User: A lone tyrosine sits beside a glutamate and an arginine in a mostly helical site on the DUF2384 domain-containing protein from Gemmatimonadota bacterium. What makes a nanobody suit this site?

Target: MLGRDVHTDIELAAEIAQGLPSGSLTHLVEELHPALSPQLIYALVGSDGALDLKQRNRERLSPSESDRLARLARIAVRAEEALGDRDTAYRWLGTHNRALEGRQPLELLGTDAGATEVQEVLVRIEHGVYG

Starting nanobody: QVQLVETGGGLVQPGGSLRLSCTASGFLVFFRSKTWYRQAPGKQRELVAVIRGAGGNTNYTDSVRGRFTISRDNTKNMVYLQMNSLKPEDTAVYYCNVESSSSWGQGTQVTVSS

Modelled complex:
């Protein structure tokens, strides 16, 4: 859940720089359940203990936590588009993948380079080229 | 399980205006395209307007272009359809959808009659 009306990628970047509300994390965890465990999402976004405290205190996420959360959300939607089904997409993010050297796509989203690799696999899936 | 609840329908005279609302909660909703559809009795559901998540680009079916405006307010978890210069042919049940959703709400009835 964003803290204000956001219409463009530039406005989203400003929200990330200020830190997203911790409710954004809560909602994403609920939206990806049960295909992705909350523990995997927390590990990607930040540390379990720090995030849990921020949620209880209704604190904002850091800019880096917010960026990783937004990246996961963007890739999740792209996976929905490529695979044609929400449940399939979310399971795919949490499934070990040979095209990614046996890693889960979710594990790679902590960096821009890893996210690029995940997106390349999704492009191949969309065009019928499988790894 | 995102719930889509449409409101704001009603009975109006030709030339009137209505604003439809749709609740669309969740974080992924910002990144997804949001769409209004409508279905007149005995007809197939048809696309009316879309607002894309990335960039916020909008598009409309020709019969409503210039009269209807889709918008969103992420602070209120709302998607809107402002309908101006309504015509009898706009009479339908209007549905909100978030792209990749297989679920539909009950819709909201819009009736335009003299």
């Amino acid at each position: 859940m964003l803290g204000r009306d956001v219409h463009t990628d530039i406005e989203l970047a400003a929200e990330i720089a200020q830190g997203l509300p911790s409710g954004s994390l809560t909602h994403l965890v609920e939206e990806l359940h049960p295909a992705l465990s909350p523990q995997l999402i927390y590990a990607l976004v930040g540390s379990d203990g720090a995030l849990d405290l921020k949620q209880r205190n209704r604190e904002r996420l850091s800019p880096s936590e917010s960026d990783r959360l937004a990246r996961l959300a963007r890739i999740a939607v792209r996976a929905e588009e490529a695979l044609g089904d929400r449940d399939t997409a979310y399971r795919w993010l949490g499934t070990h993948n040979r095209a990614l050297e046996g890693r889960q796509p979710l594990e790679l989203l902590g960096t821009d380079a890893g996210a690029t690799e995940v997106q390349e696999v999704l492009v191949r899936i969309e065009h019928g080229v499988y790894g | 399980q995102v719930q889509l609840v449409e409101t704001g329908g009603g009975l109006v005279q030709p030339g009137g205006s209505l604003r439809l609302s749709c609740t669309a909660s969740g974080f992924l909703v910002f990144f997804r395209s949001k769409t209004w559809y409508r279905q007149a009795p005995g007809k197939q559901r048809e696309l009316v307007a879309v607002i894309r998540g990335a960039g916020g680009n909008t598009n409309y079916t020709d019969s409503v272009r210039g009269r209807f405006t889709i918008s969103r307010d992420n602070t209120k978890n709302m998607v809107y359809l402002q309908m101006n210069s309504l015509k009898p042919e706009d009479t339908a049940v209007y549905y909100c959808n978030v792209e990749s959703s297989s679920s539909w709400g009950q819709g909201t009835q819009v009736t335009v009659s003299s």

Reply: Every structure here is modelled, and each effect on binding is a computed judgment of the interface, not a measurement. Numbering is sequential along each chain, not by an antibody scheme.

That tyrosine, target Tyr90, hydrogen-bonds to binder Arg32 in CDR1. Binder Phe27, Leu28, Phe30 and Phe31 lie against largely hydrophobic surface, while CDR3 meets target Arg86. Each round is compared with the best design so far, the reference.

User: Do the binder replacements Phe27Tyr and Phe31Gln leave affinity intact?

Reply: No, predicted affinity drops sharply. In the reference, Phe27 packs against target Leu20, Ser24, Leu28, Leu69 and Ala73, and Phe31 against target Leu12, Ala70, Ala73, Arg74 and Val77. The variant has no reliable pose. Polar groups may suit these greasy patches poorly, but neither replacement is tested alone.

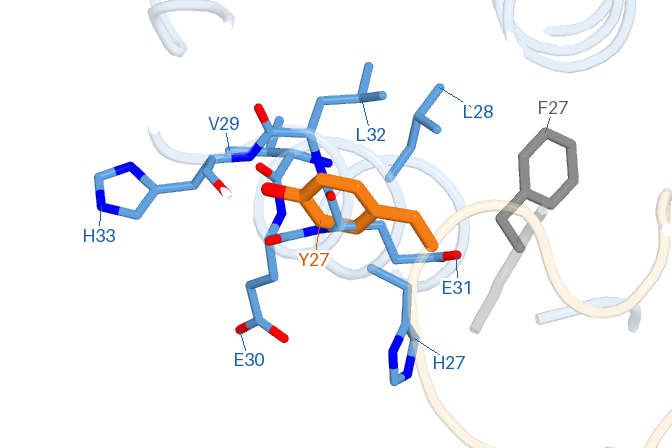
Phe27Tyr near target Leu28 and Glu31, overlaid on the earlier pose, with the old side chain gray, the new one orange and target residues blue. Here and below, any dashes link polar atoms that lie close in one sampled model; the description keeps to bonds found in a majority of the models.

User: Do Phe31Leu, Arg32His, Gly56Thr and Ser100Ala help or hurt?

Reply: They hurt badly in the prediction, leaving the placement uncertain. Leucine shrinks binder Phe31, and histidine is unlikely to keep Arg32's salt bridge to target Glu80. Binder Gly56 in CDR2 only grazes target His7, and Ser100 in CDR3 contacts target Arg86. The blame cannot be divided.

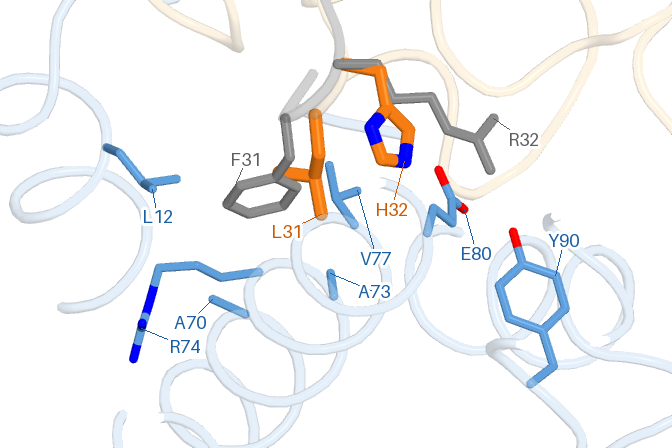
Phe31Leu and Arg32His on the earlier pose, with target Leu12, Val77, Glu80 and Tyr90.

User: Is the Ser100Arg variant a stronger binder than the reference?

Reply: No, it is predicted to be equivalent. The serine packs against target Arg86 and hydrogen-bonds to it through the backbone. The arginine instead lies against target Glu80 and Gly84, bonding to the Gly84 backbone. This looks like an even trade, so the reference stays.

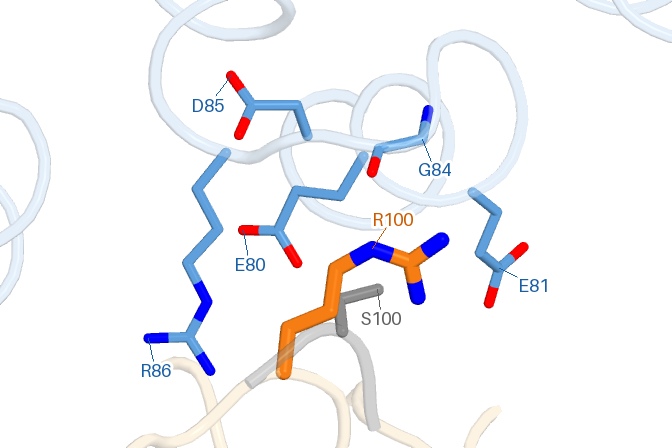
Ser100Arg with target Glu80, Gly84 and Arg86.

User: Does Glu99Lys, next door in CDR3, preserve affinity?

Reply: Yes, predicted affinity is intact. Lysine removes a like-charge pairing with target Glu81 and packs against that residue, but the backbone hydrogen bond to target Arg86 goes. The effects may cancel, and the replacement is not kept.

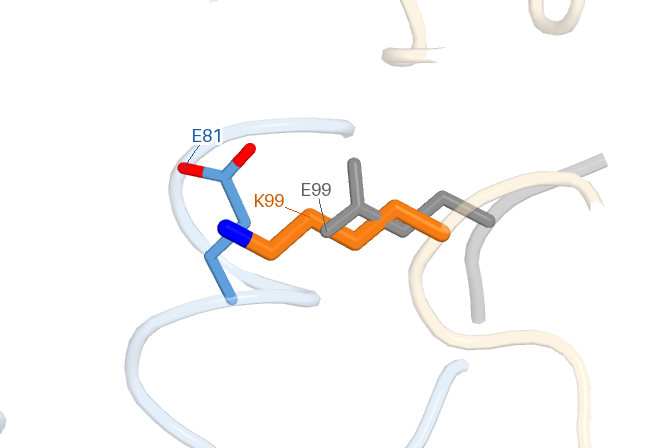
Glu99Lys beside target Glu81.

User: Do Phe30Tyr, Ser33Asn, Gly53Phe and Ser100Gly help or hurt?

Reply: They are predicted to hurt greatly, and no dependable pose emerges. In the reference, binder Phe30 rests on target Leu2, Val6 and Leu12, and Ser100 on target Arg86. Ser33 in CDR1 and Gly53 in CDR2 have no steady contact. Adding or removing glycine could disturb the loops, but no single cause is isolated.

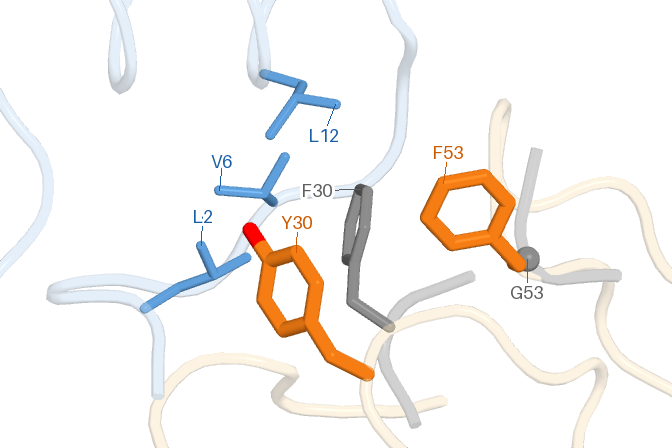
Phe30Tyr and Gly53Phe on the earlier pose, with target Leu2, Val6 and Leu12.

User: Does Leu28Val make a stronger binder?

Reply: No, a weaker one by prediction. The binder's leucine packs against target Leu28, Glu31, Ala73 and Val77, with a backbone hydrogen bond to Glu31. The valine variant cannot be placed with confidence. Valine is hydrophobic too, but shorter and branched nearer the backbone, so reach and shape probably matter.

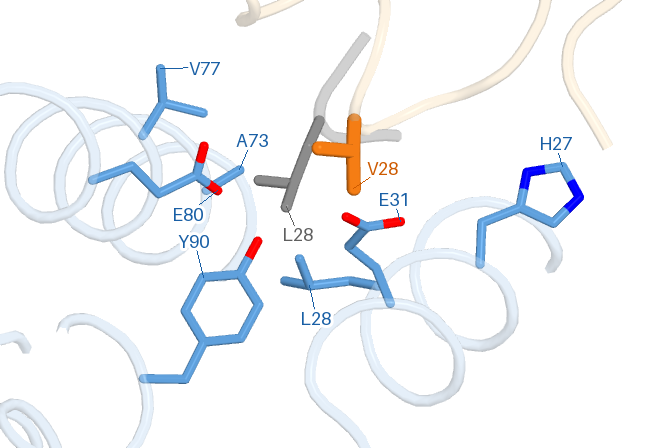
Leu28Val among target Leu28, Glu31, Ala73 and Val77.

User: Is affinity intact with Arg32Asn?

Reply: No, computed affinity drops. Binder Arg32 packs on target Val77 and Arg86, despite the latter's like charge, while forming a salt bridge with target Glu80 and a hydrogen bond with Tyr90. Short, neutral asparagine probably cannot span these partners, and its pose is unresolved.

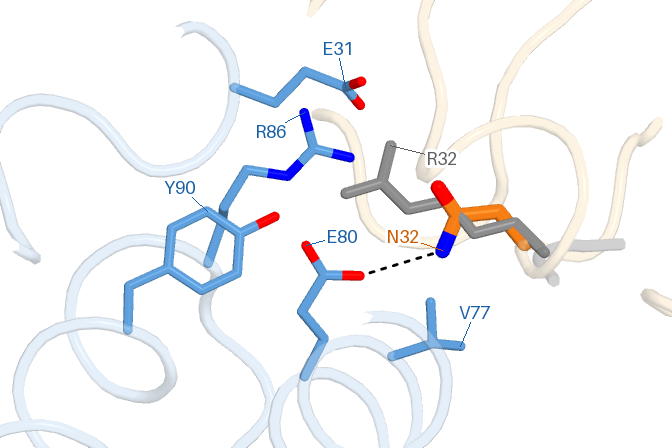
Arg32Asn with target Val77, Glu80, Arg86 and Tyr90.

User: Do Phe27Ile, Val29Thr, Phe31Ile and Arg32Phe help or hurt?

Reply: They hurt heavily in the model, with no trustworthy pose. Binder Val29 only brushes target Glu31, but the other replacements swap well-packed rings for branched chains and remove the charge facing target Glu80. Keeping CDR1 hydrophobic is apparently not enough, though the individual effects are unknown.

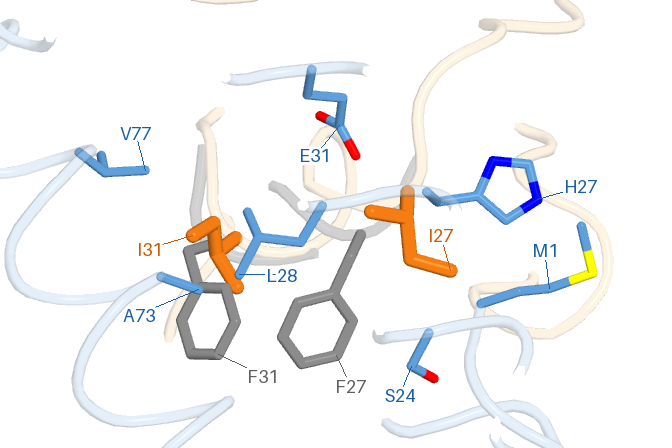
Phe27Ile and Phe31Ile on the earlier pose, with target Ser24, Leu28, Ala73 and Val77.

User: Is the Ser100Asp variant stronger than the reference?

Reply: No, it is predicted to be far weaker. The serine's neighbor, target Arg86, might seem to invite an acid, yet no convincing pose forms. Target Glu80 is also close, so repulsion is plausible and would fit the tolerance of arginine here.

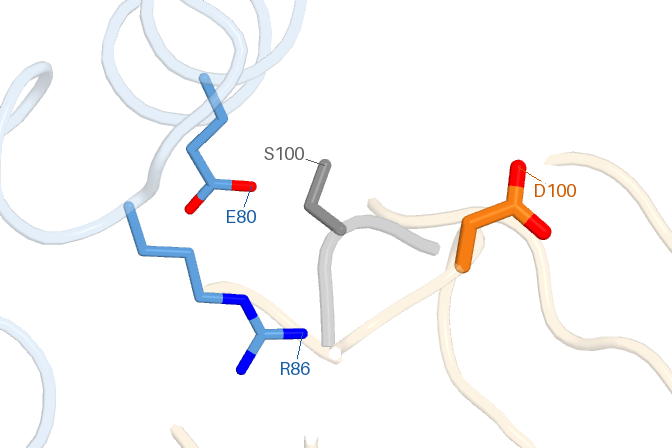
Ser100Asp on the earlier pose, with target Glu80 and Arg86.

User: Does affinity hold with Arg32Lys?

Reply: No, predicted affinity falls, and the binding arrangement becomes uncertain. Lysine keeps the charge but lacks arginine's broad guanidinium group, which can engage target Glu80 and Tyr90 together. Taken with the asparagine result, this suggests that the position needs arginine's geometry as well as a positive charge.

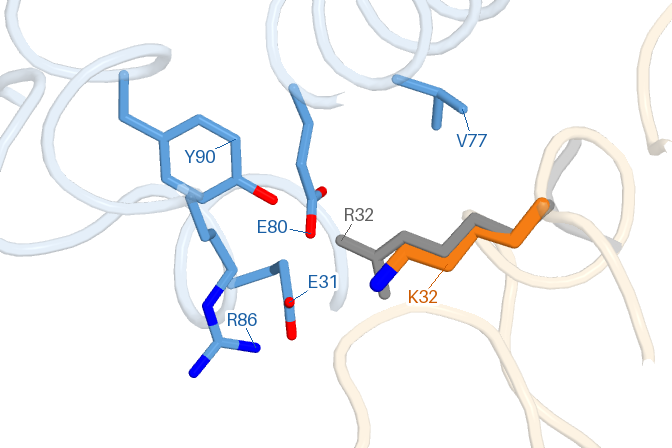
Arg32Lys with target Glu80, Arg86 and Tyr90.

User: Do Phe30Arg and Gly55Ser help or hurt?

Reply: They help, the prediction says, and this variant becomes the reference. Binder position 30 gives up packing on target Leu2, Val6 and Leu12 for a salt bridge with target Glu15. In CDR2, Gly55 only skims target His7 and Asp9, whereas Ser55 makes a backbone-to-backbone hydrogen bond with target Asp5. Binder Phe31 loses contact with target Ala70. The new polar bonds may outweigh the lost packing, but neither replacement earns the credit alone.

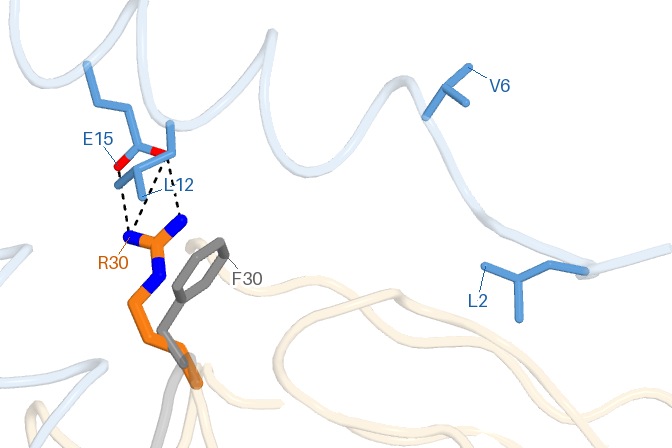
Phe30Arg with target Leu2, Val6, Leu12 and Glu15.

User: Do Ser33Thr, Ala54Glu, Asn57Ser and Glu99Lys give a stronger binder?

Reply: Yes, stronger as modelled, and all are carried forward. Binder Thr33 gains a faint touch on target Glu81. In CDR2, position 54 shifts its light contacts from target Thr8 and Asp9 to Asp9 and Arg78, and position 57 stops packing on target Gly3. Lys99 leaves target Glu81 and only grazes Arg86. Relief of repulsion could contribute, but Glu99Lys alone was neutral earlier, and these contacts do not really explain the gain.

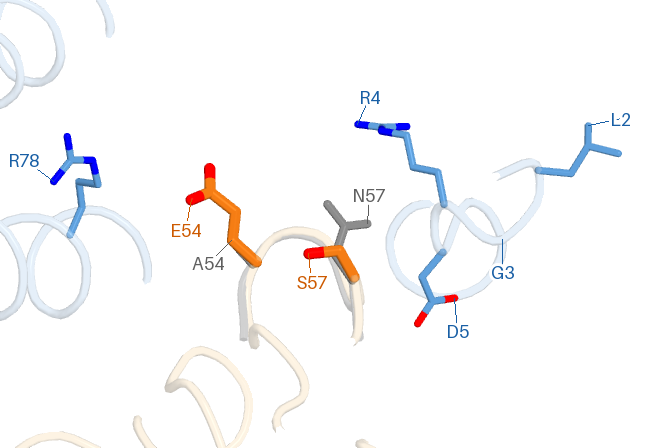
Ala54Glu and Asn57Ser with target Gly3, Asp5 and Arg78.

User: Does Lys34Met leave affinity intact?

Reply: Predicted affinity actually increases, making this the new reference. Neither side chain at this CDR1 position touches the target steadily, but the pose shifts. Binder Phe27 leaves target Leu20, Ser24 and Leu28 for Glu31, while binder Leu28 gains target Ser24 and His27. The effect seems indirect, perhaps through how methionine supports the loop.

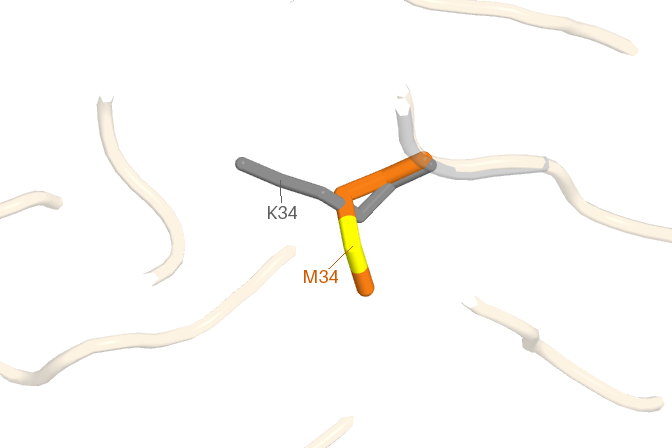
Lys34Met, with the old binder laid onto the new pose and no target residue close enough to draw.

User: Do Glu54Asp and Ser100Gly help or hurt?

Reply: They hurt the predicted binding severely. In the current reference, binder Glu54 packs against target Arg74 and forms a salt bridge with it, despite nearby target Asp9. Aspartate loses that bridge and merely brushes target Thr8, presumably because it is shorter. Gly100 loses the serine's slight contact with target Glu80 and may loosen CDR3, so either replacement could be responsible.

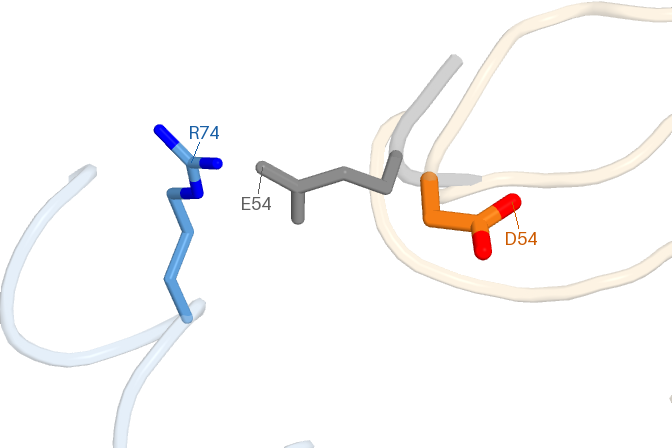
Glu54Asp beside target Arg74.

User: Is the Gly26Ala variant stronger than the reference?

Reply: No, it is computed to be much weaker. Binder Gly26 in CDR1 makes a backbone hydrogen bond to target Glu30; alanine loses it and packs on target Glu31. The pose moves, with binder Phe27 leaving Glu31 for target Leu20, Ser24 and Leu69, and binder Leu28 losing target Ser24 and His27. Even a methyl group seems to upset the loop's fit.

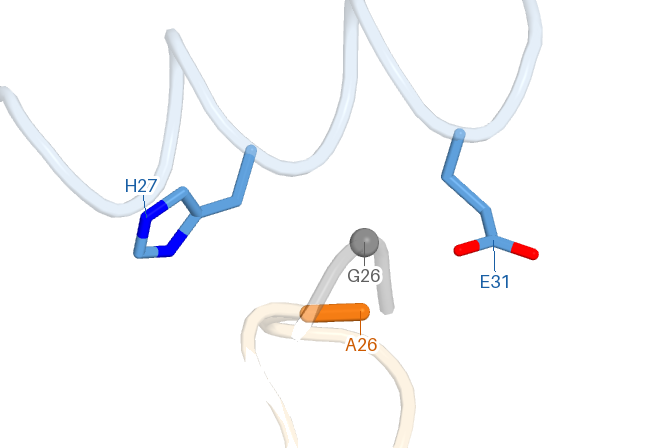
Gly26Ala with target His27 and Glu31, the old binder laid onto the new pose.

User: Do Gly26Tyr and Arg32Glu preserve affinity?

Reply: No, predicted affinity drops steeply. Like alanine, Tyr26 trades the bond to target Glu30 for packing on Glu31. Binder Glu32 gains a salt bridge with target Arg86, but forfeits arginine's bridges to target Glu31 and Glu80 and its bond to Tyr90, and now faces Glu80 with like charge. The pose shifts, again pulling binder Leu28 off target Ser24 and His27. Both replacements plausibly contribute.

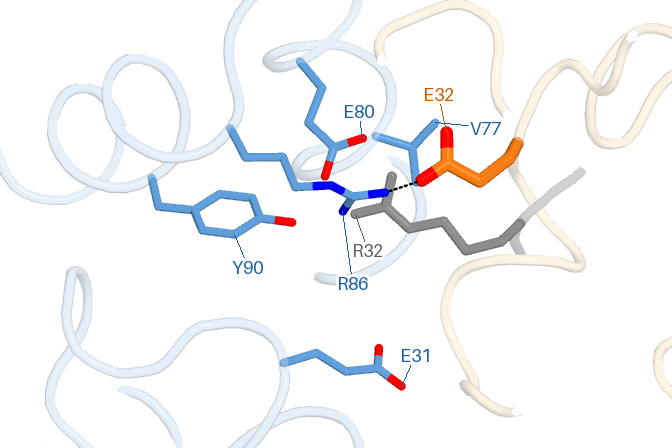
Arg32Glu with target Glu31, Glu80, Arg86 and Tyr90.

User: Which design comes out best overall?

Reply: The reference from round 13, which carries Phe30Arg, Ser33Thr, Lys34Met, Ala54Glu, Gly55Ser, Asn57Ser and Glu99Lys. It is predicted to bind far better than the start, with a confidently modelled interface.

Final nanobody: QVQLVETGGGLVQPGGSLRLSCTASGFLVRFRTMTWYRQAPGKQRELVAVIRGESGSTNYTDSVRGRFTISRDNTKNMVYLQMNSLKPEDTAVYYCNVKSSSSWGQGTQVTVSS

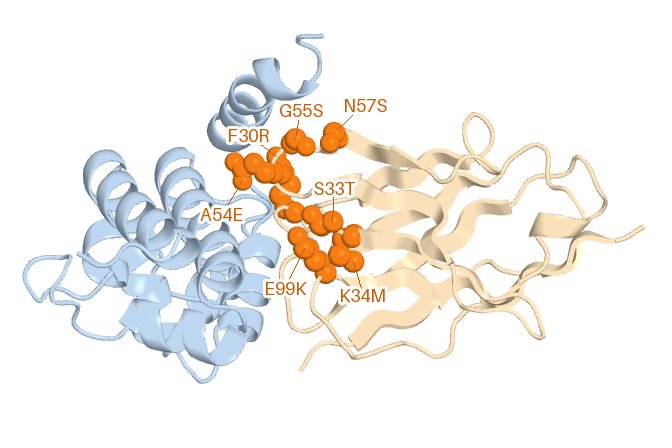
The whole final complex, with the target pale blue, the binder pale orange and side chains that differ from the start as orange spheres.

User: What does this target want from a binder?

Reply: The predictions favor an interface carried by CDR1. They call for glycine at binder position 26, bonding to target Glu30, leucine at 28 against target Ser24, His27 and Leu28, and arginine at 32 joining target Glu31, Glu80 and Tyr90. Binder Phe27 on target Glu31 and Phe31 on target Leu12, Ala70, Ala73 and Arg74 look worth keeping, though they are only ever changed alongside other residues.

Around that core, the favored design pairs binder Arg30 with target Glu15, Glu54 with target Arg74, and the Ser55 backbone with target Thr8, each introduced as part of a group. Methionine is preferred to lysine at binder position 34, apparently indirectly.

The predictions argue against adding a side chain at binder position 26, shortening Leu28, exchanging Arg32 even for lysine, or placing aspartate at 100 near target Glu80.